Designing a minibinder against a lipocalin-like protein from Paracoccaceae

Our target is a protein from Paracoccaceae with a lipocalin/cytosolic fatty-acid binding domain.

Here is its sequence: MRGMSLIAVAALAACQSGPAARQDSVPLRNPTAVVASRTGSDVAQLRGDWRIAEAAGVPVGLGVIVRDDRITLGNAVYHAIGDGRYSHDGKQLWLHWVDVGYRTAALGDPAGRMVFVMNRGGALAPDRRSAAHEILDWYGYDLTRLRRATE

We start from this 65-residue minibinder: MSERERRVEEFRELRKEMRVLRRERKALAKRGEVDPALKARELVLGERYHAFQEVLGPNPAEADQ

In silico complex, binder last:
């Protein structure tokens, strides 16, 4: 008999071929939460080189290069689409918060694929970290999943 | 009361309002409900948070720690 046991094993092992998108990632953002991006002079003053200080869905310590028309994040180039939003291959990255001195910023993908706090000009100060976290939490990101360099 | 002290107090009141709305949002979500008026208020409070940052800098309470 070819195989009641083989068929049963193959059928149960078809769980191997089950939902390929199943548990790939749990989204990092509650999609029912409100979400917005920063615009205007905040975007223009973001220009320069940054390092990711805290993140989920992208490595901590990664360099981020911001230019007027794009953000380069590792080997991905996100092109500006306006309103503090950037696009790469159908995926978006939004500027959610930046401090008035443009030393710390928070960005994320509203679809919940990544979220990070980037910093420059020294250590990530606790007050800027707290403000970035409050805004990201307000926009529905799951901060329990953020990794830090010292975690 | 100094101008900075008054603005810090206003910021604390804003954060209290934000906590109240966050609780309301969670309660609605638990029941599978959506309230567009609540969402509109949440957007307004988020913009006020950004506006206070322009005046006070980052979260003053955390700067003390």
């Amino acid at each position: 008999m070819r195989g009641m046991s083989l068929i049963a094993v193959a059928a149960l092992a078809a769980c191997q071929s089950g939902p390929a998108a199943r548990q790939d990632s749990v989204p990092l953002r509650n999609p029912t939460a409100v979400v917005a991006s920063r615009t205007g002079s905040d975007v223009a003053q973001l220009r320069g080189d940054w390092r990711i200080a805290e993140a989920a869905g992208v490595p901590v310590g990664l360099g981020v290069i911001v230019r007027d028309d794009r953000i380069t994040l590792g080997n991905a180039v996100y092109h500006a689409i306006g309103d503090g939003r950037y696009s790469h291959d159908g995926k978006q990255l939004w500027l959610h918060w930046v401090d008035v001195g443009y030393r710390t910023a928070a960005l994320g993908d509203p679809a919940g694929r990544m979220v990070f706090v980037m910093n420059r000009g020294g250590a990530l100060a606790p007050d800027r970290r707290s403000a970035a976290h409050e805004i990201l939490d307000w926009y529905g990101y799951d901060l329990t999943r953020l990794r830090r360099a010292t975690e | 009361m100094s101008e900075r002290e008054r603005r810090v107090e206003e910021f604390r009141e804003l954060r209290k309002e934000m906590r109240v709305l966050r609780r309301e949002r969670k309660a609605l979500a638990k029941r599978g409900e959506v309230d567009p008026a609540l969402k509109a208020r949440e957007l307004v409070l988020g913009e006020r948070y950004h506006a206070f940052q322009e005046v006070l800098g980052p979260n003053p309470a955390e700067a003390d720690q």

The site centers on a target helix running from Asp127 to Tyr139. Beside it lie the strand residues His96 and Trp97, and loops carrying Thr32 to Arg38 and Val100. The binder meets this surface with two helices and a trailing loop. All the structures and outcomes we discuss are computational predictions, plausible but not measured.

We begin with lysine in place of Arg22, which forms a salt bridge from the binder's first helix to the target's Asp137. The calculation favors this mutant. Lysine keeps the bridge and also rests against Asp137, so the shorter side chain may simply fit better. Lys22 is carried forward.

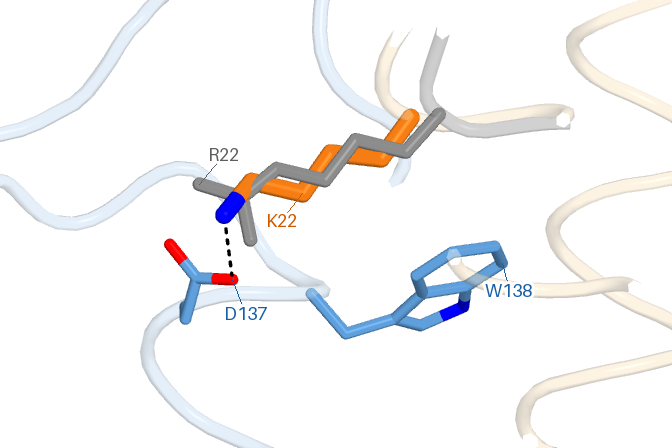
Lysine in place of Arg22 near the target's Asp137 and Trp138, with the old side chain gray, the new one orange and target residues blue. The close-ups each come from a single predicted structure, whose polar contacts are dashed; only those that persist from model to model count as bonds in the text.

Next comes leucine in place of Ala29, which grazes the target's Thr32, with arginine in place of Glu47, which pairs with the target's Arg38. Predicted affinity decreases sharply. Leu29 reaches the target's Asn30 and Thr32, but Arg47 finds no lasting partner. Turning an attraction into a possible repulsion may be the cost, though the two mutations cannot be separated.

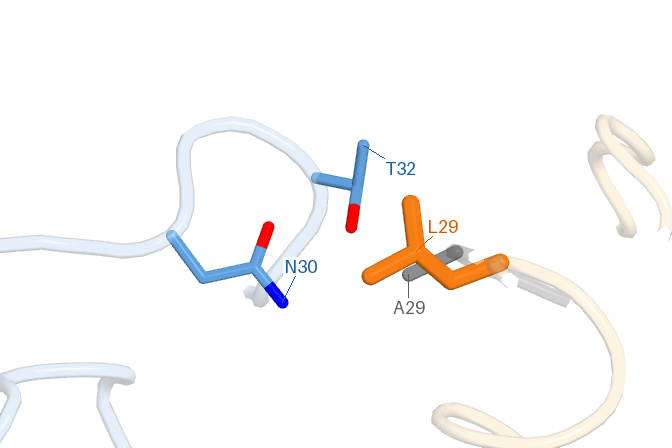
Leucine in place of Ala29, with the target's Asn30 and Thr32.

Now take phenylalanine in place of Met18, a first-helix residue lying against the target's Trp138. This is strongly disfavored by the calculation, and the binder can no longer be placed reliably. A rigid ring probably fits poorly where flexible methionine can adapt.

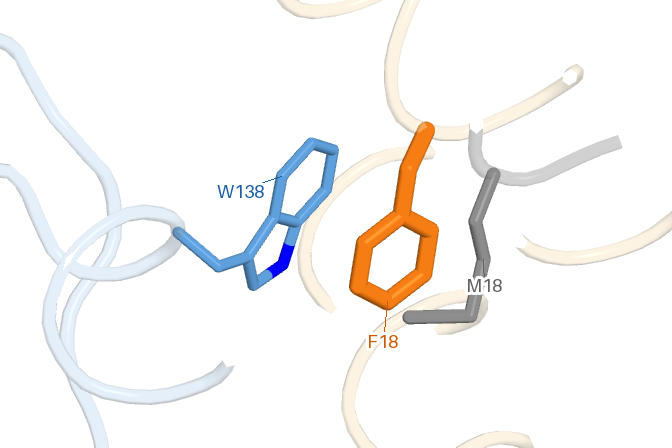
Phenylalanine in place of Met18, with the target's Trp138.

Another mutant has tyrosine in place of Met18, asparagine in place of the binder's loop residue Val34, and tyrosine in place of Glu42. Met18 and Glu42 both touch the target's Trp138, and Glu42 also meets the target's own Val34. The binder's Val34 has no regular partner. The trio underperforms badly in silico, leaving the pose uncertain. A ring at position 18 is again suspect, but any of the three could contribute.

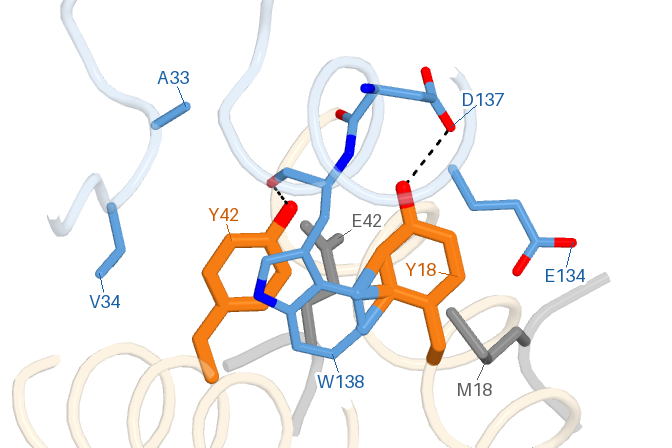
Tyrosine in place of Glu42 and Met18, with the target's Ala33, Val34, Glu134, Asp137 and Trp138.

On the second helix, consider arginine in place of Gln53, which leans on the target's Trp97 and hydrogen-bonds to it. Predicted affinity is essentially unchanged. Arginine leaves Trp97 to touch the target's Ala131 and pair with Glu134, while the binder's Asn59 loses a hydrogen bond to the target's Ser130. Gains and losses seem to cancel, and Gln53 stays.

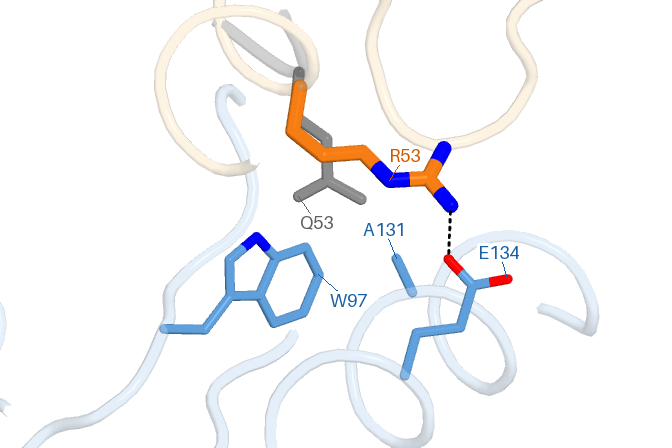
Arginine in place of Gln53, with the target's Trp97, Ala131 and Glu134.

Then we have phenylalanine in place of Leu45, Tyr49 and Glu54. On the target, Leu45 touches Trp138, Tyr49 covers Glu134 and Ile135 and hydrogen-bonds to Glu134, and Glu54 meets Val100 near the like-charged Asp42. The combination is computed to be highly unfavorable, with no dependable pose. Losing the hydroxyl at position 49 is one possible cause among several.

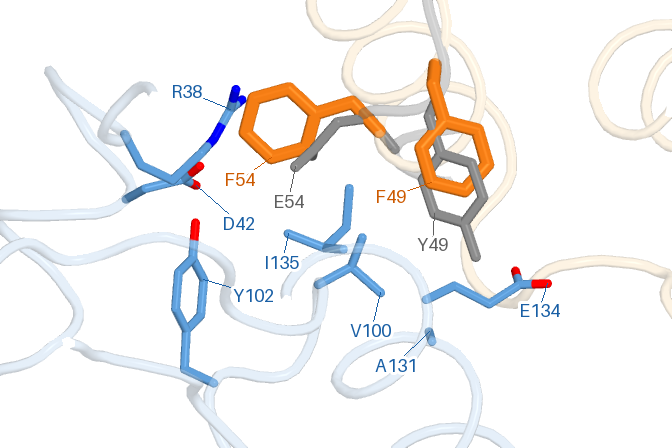
Phenylalanine in place of Tyr49 and Glu54, overlaid on the earlier pose, with target residues including Arg38, Val100, Glu134 and Ile135.

What about glutamate in place of Tyr49, the ring over the target's Glu134 and Ile135? It is predicted to destabilize the complex severely, and no clear arrangement emerges. Glutamate removes the aromatic surface and would put a negative charge beside Glu134, both likely penalties.

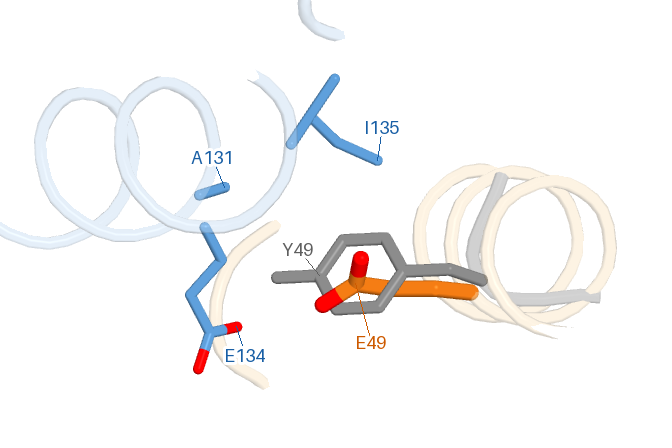
Glutamate in place of Tyr49, overlaid on the earlier pose, with the target's Ala131, Glu134 and Ile135.

The next mutant has asparagine in place of Lys39, tryptophan in place of Tyr49, and arginine in place of Gln53. Lys39 only brushes the target's Thr32 to Val34, while Tyr49 sits on Glu134 and Ile135, and Gln53 on Trp97. It outperforms the best design so far in silico. Trp49 keeps the hydrogen bond to Glu134 and spans the target's Trp97, Ala131, Glu134 and Ile135. Asn39 settles on the target's Val34, and Arg53 on Ala131. Since arginine alone changed little, the broader ring is an appealing explanation, though it is not isolated here. All three mutations are kept.

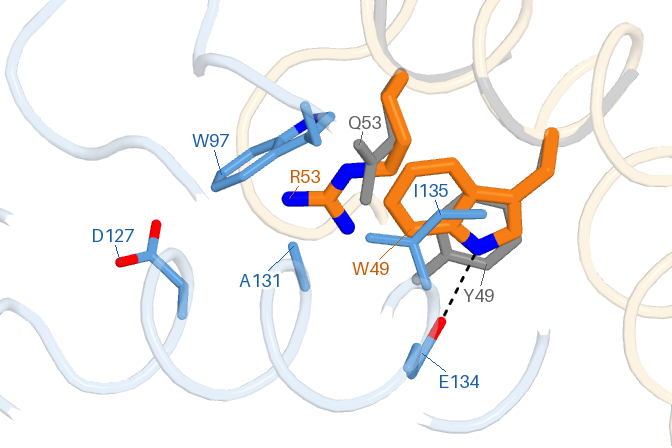
Tryptophan in place of Tyr49 and arginine in place of Gln53, with the target's Trp97, Asp127, Ala131, Glu134 and Ile135.

We turn to phenylalanine in place of Lys22, the partner of the target's Asp137, with isoleucine in place of Leu45, which touches the target's Trp138. The calculation strongly disfavors the pair, and the binder's position becomes doubtful. The missing charge could be responsible, as could isoleucine's different branching.

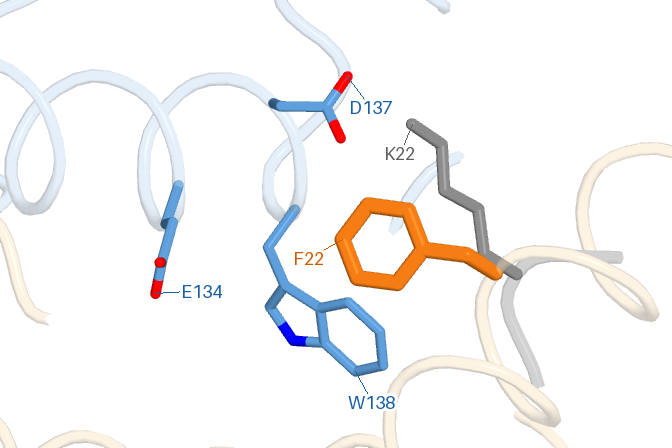
Phenylalanine in place of Lys22, overlaid on the earlier pose, with the target's Glu134, Asp137 and Trp138.

Now consider phenylalanine in place of Trp49, which spans the target's Trp97, Ala131, Glu134 and Ile135 and hydrogen-bonds to Glu134. Predicted affinity falls steeply, and the model finds no trustworthy pose. Phenylalanine is smaller and lacks the donor that both tyrosine and tryptophan offer, so an aromatic ring alone appears insufficient.

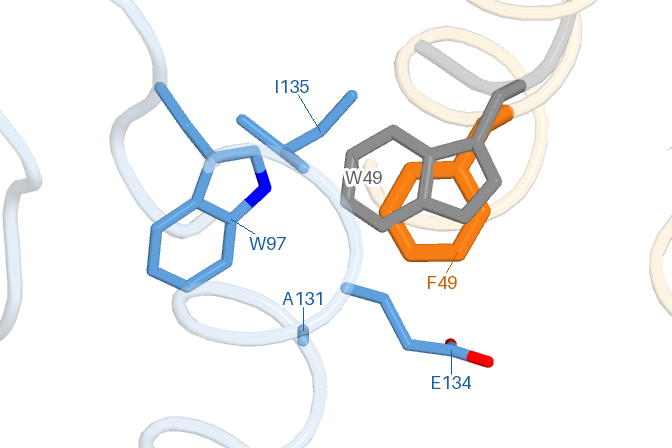
Phenylalanine in place of Trp49, with the target's Trp97, Ala131, Glu134 and Ile135.

With histidine in place of Asn39, we change a residue resting on the target's Val34. The calculation is about indifferent. Histidine makes the same contact, suggesting some tolerance here, and Asn39 remains.

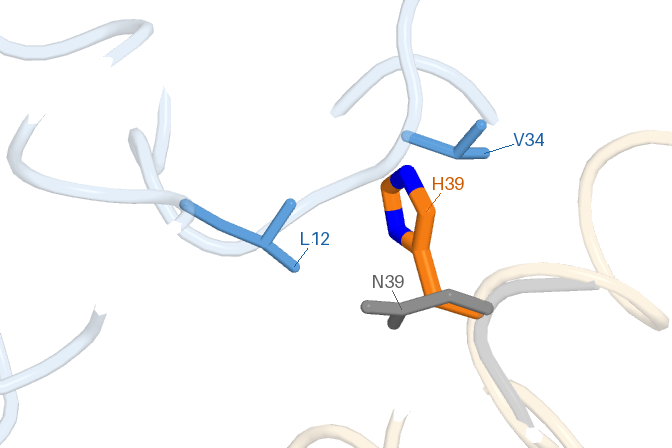
Histidine in place of Asn39, with the old binder overlaid on the new pose and the target's Leu12 and Val34 drawn.

Next is tyrosine in place of Glu47, with aspartate in place of His50. Glu47 pairs with the target's Arg38, while His50 nestles among the target's Arg38, Trp97 and Ile135 and hydrogen-bonds to Tyr139. This mutant is computed to be very unfavorable and has no convincing placement. It removes a salt bridge and puts a small acid into largely nonpolar surroundings, and either might hurt.

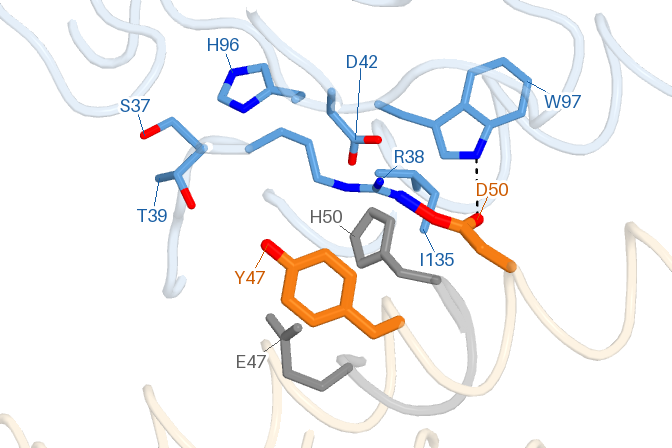
Aspartate in place of His50 and tyrosine in place of Glu47, with target residues including Arg38, His96, Trp97 and Ile135.

Then comes methionine in place of Glu42, which lies against the target's Val34 and Trp138, with aspartate in place of Glu54, which touches the target's Val100. Together they are predicted to stabilize the complex. Met42 keeps both contacts and the binder's backbone hydrogen bond to Trp138, and Asp54 forms a salt bridge with the target's Arg38. A nonpolar chain between nonpolar neighbors may help, and so may the new charge pair. Both mutations are carried forward.

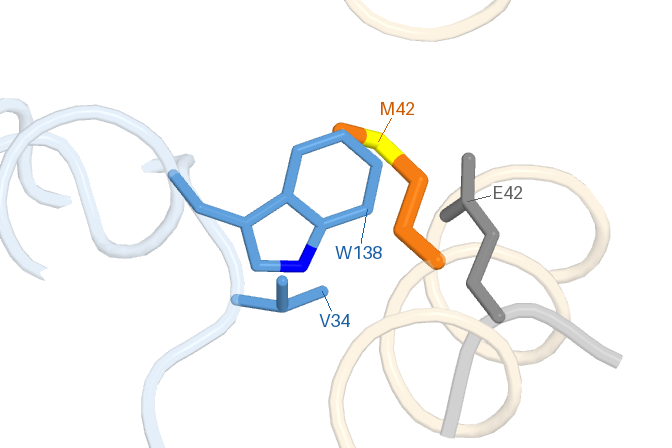
Methionine in place of Glu42, with the target's Val34 and Trp138.

We follow with lysine in place of Met42, methionine in place of Gly57, and arginine in place of Pro58. Met42 sits on the target's Val34 and Trp138. In the binder's loop, Gly57 skims the target's Val100, and Pro58 rests on Asp127 and Arg128. The mutant underperforms by a wide margin in silico. Lys42 retains its neighbors and Met57 reaches Val100, but Arg58 leaves proline's partners. The binder shifts, and its Lys22 and Arg25 lose contact with Trp138. A reshaped loop or the charge at position 42 could be to blame.

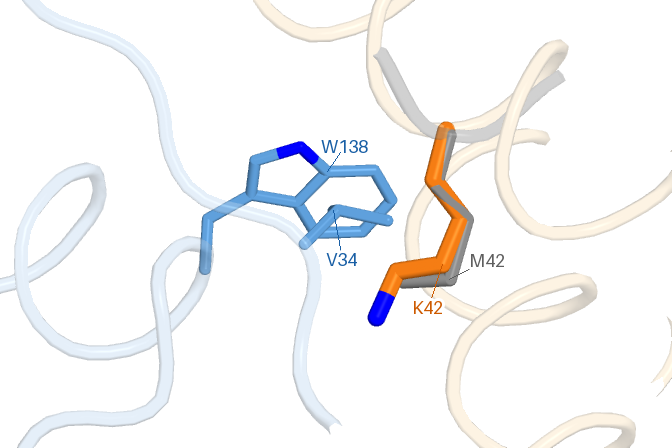
Lysine in place of Met42, with the target's Val34 and Trp138.

Take now phenylalanine in place of Arg15, isoleucine in place of Leu43, and methionine in place of Pro58. On the target, these positions meet Glu134 through a salt bridge, Val34, and Asp127 with Arg128, respectively. Predicted affinity decreases. Ile43 keeps its contact, but Phe15 touches Glu134 without pairing charges, and Met58 merely grazes the target's Val100. The lost bridge and loop contacts are the likelier causes.

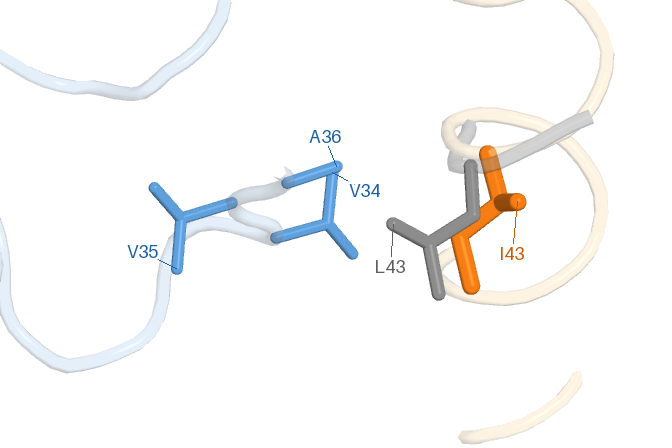
Isoleucine in place of Leu43, with the target's Val34, Val35 and Ala36.

Another mutant has phenylalanine in place of both Lys22, which meets the target's Asp137 and Trp138, and Trp49, which reaches from the target's Trp97 to Glu134 and Ile135. It is heavily disfavored by the calculation. Phe22 keeps its neighbors but not the salt bridge. Phe49 loses Trp97, Ala131 and the hydrogen bond to Glu134, which may explain why that mutation also fared poorly alone.

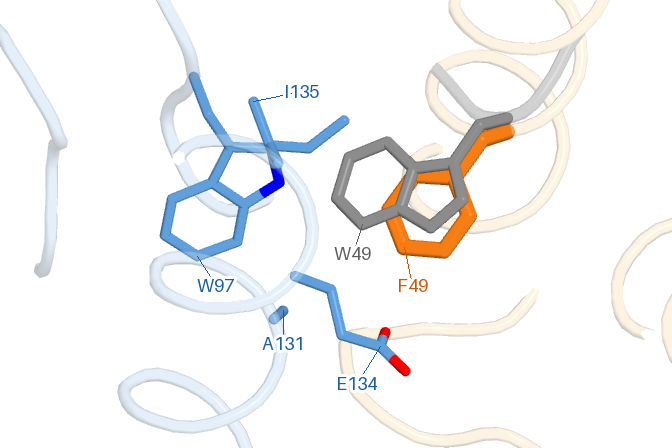
Phenylalanine in place of Trp49, with the target's Trp97, Ala131, Glu134 and Ile135.

The best design overall therefore carries Lys22, Asn39, Met42, Trp49, Arg53 and Asp54. It far outperforms the starting design in silico, and its interface is modelled with confidence.

Here is its sequence: MSERERRVEEFRELRKEMRVLKRERKALAKRGEVDPALNARMLVLGERWHAFRDVLGPNPAEADQ

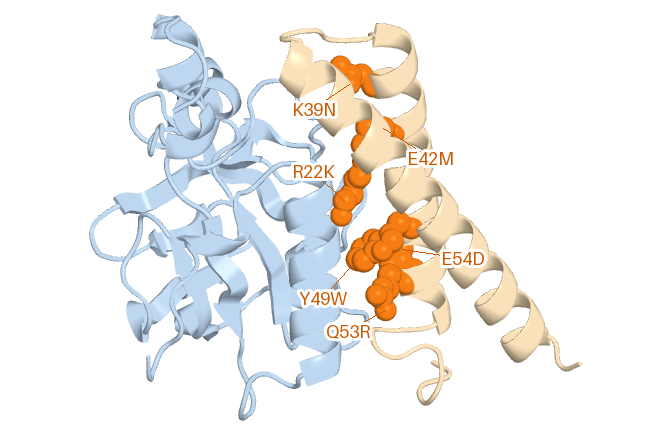
The final complex, with the target pale blue, the binder pale orange and the mutated side chains as orange spheres.

So what does this target want? The predictions favor a large aromatic hydrogen-bond donor at binder position 49, covering the target's Trp97, Ala131 and Ile135 while bonding to Glu134, with His50 alongside. Around the target's Trp138, the favored design has nonpolar, nonaromatic side chains at 18, 42 and 45. It also matches charges, with Arg15 and Arg53 facing the target's Glu134, Lys22 facing Asp137, and Asp54 facing Arg38. Positions 39 and 53 seem to allow some choice.

The clearest things the predictions disfavor are phenylalanine at 18 and phenylalanine or glutamate at 49. Less certainly, because those mutations came in groups, they argue against removing the charges at 15, 22 and 47, or replacing His50 or Pro58.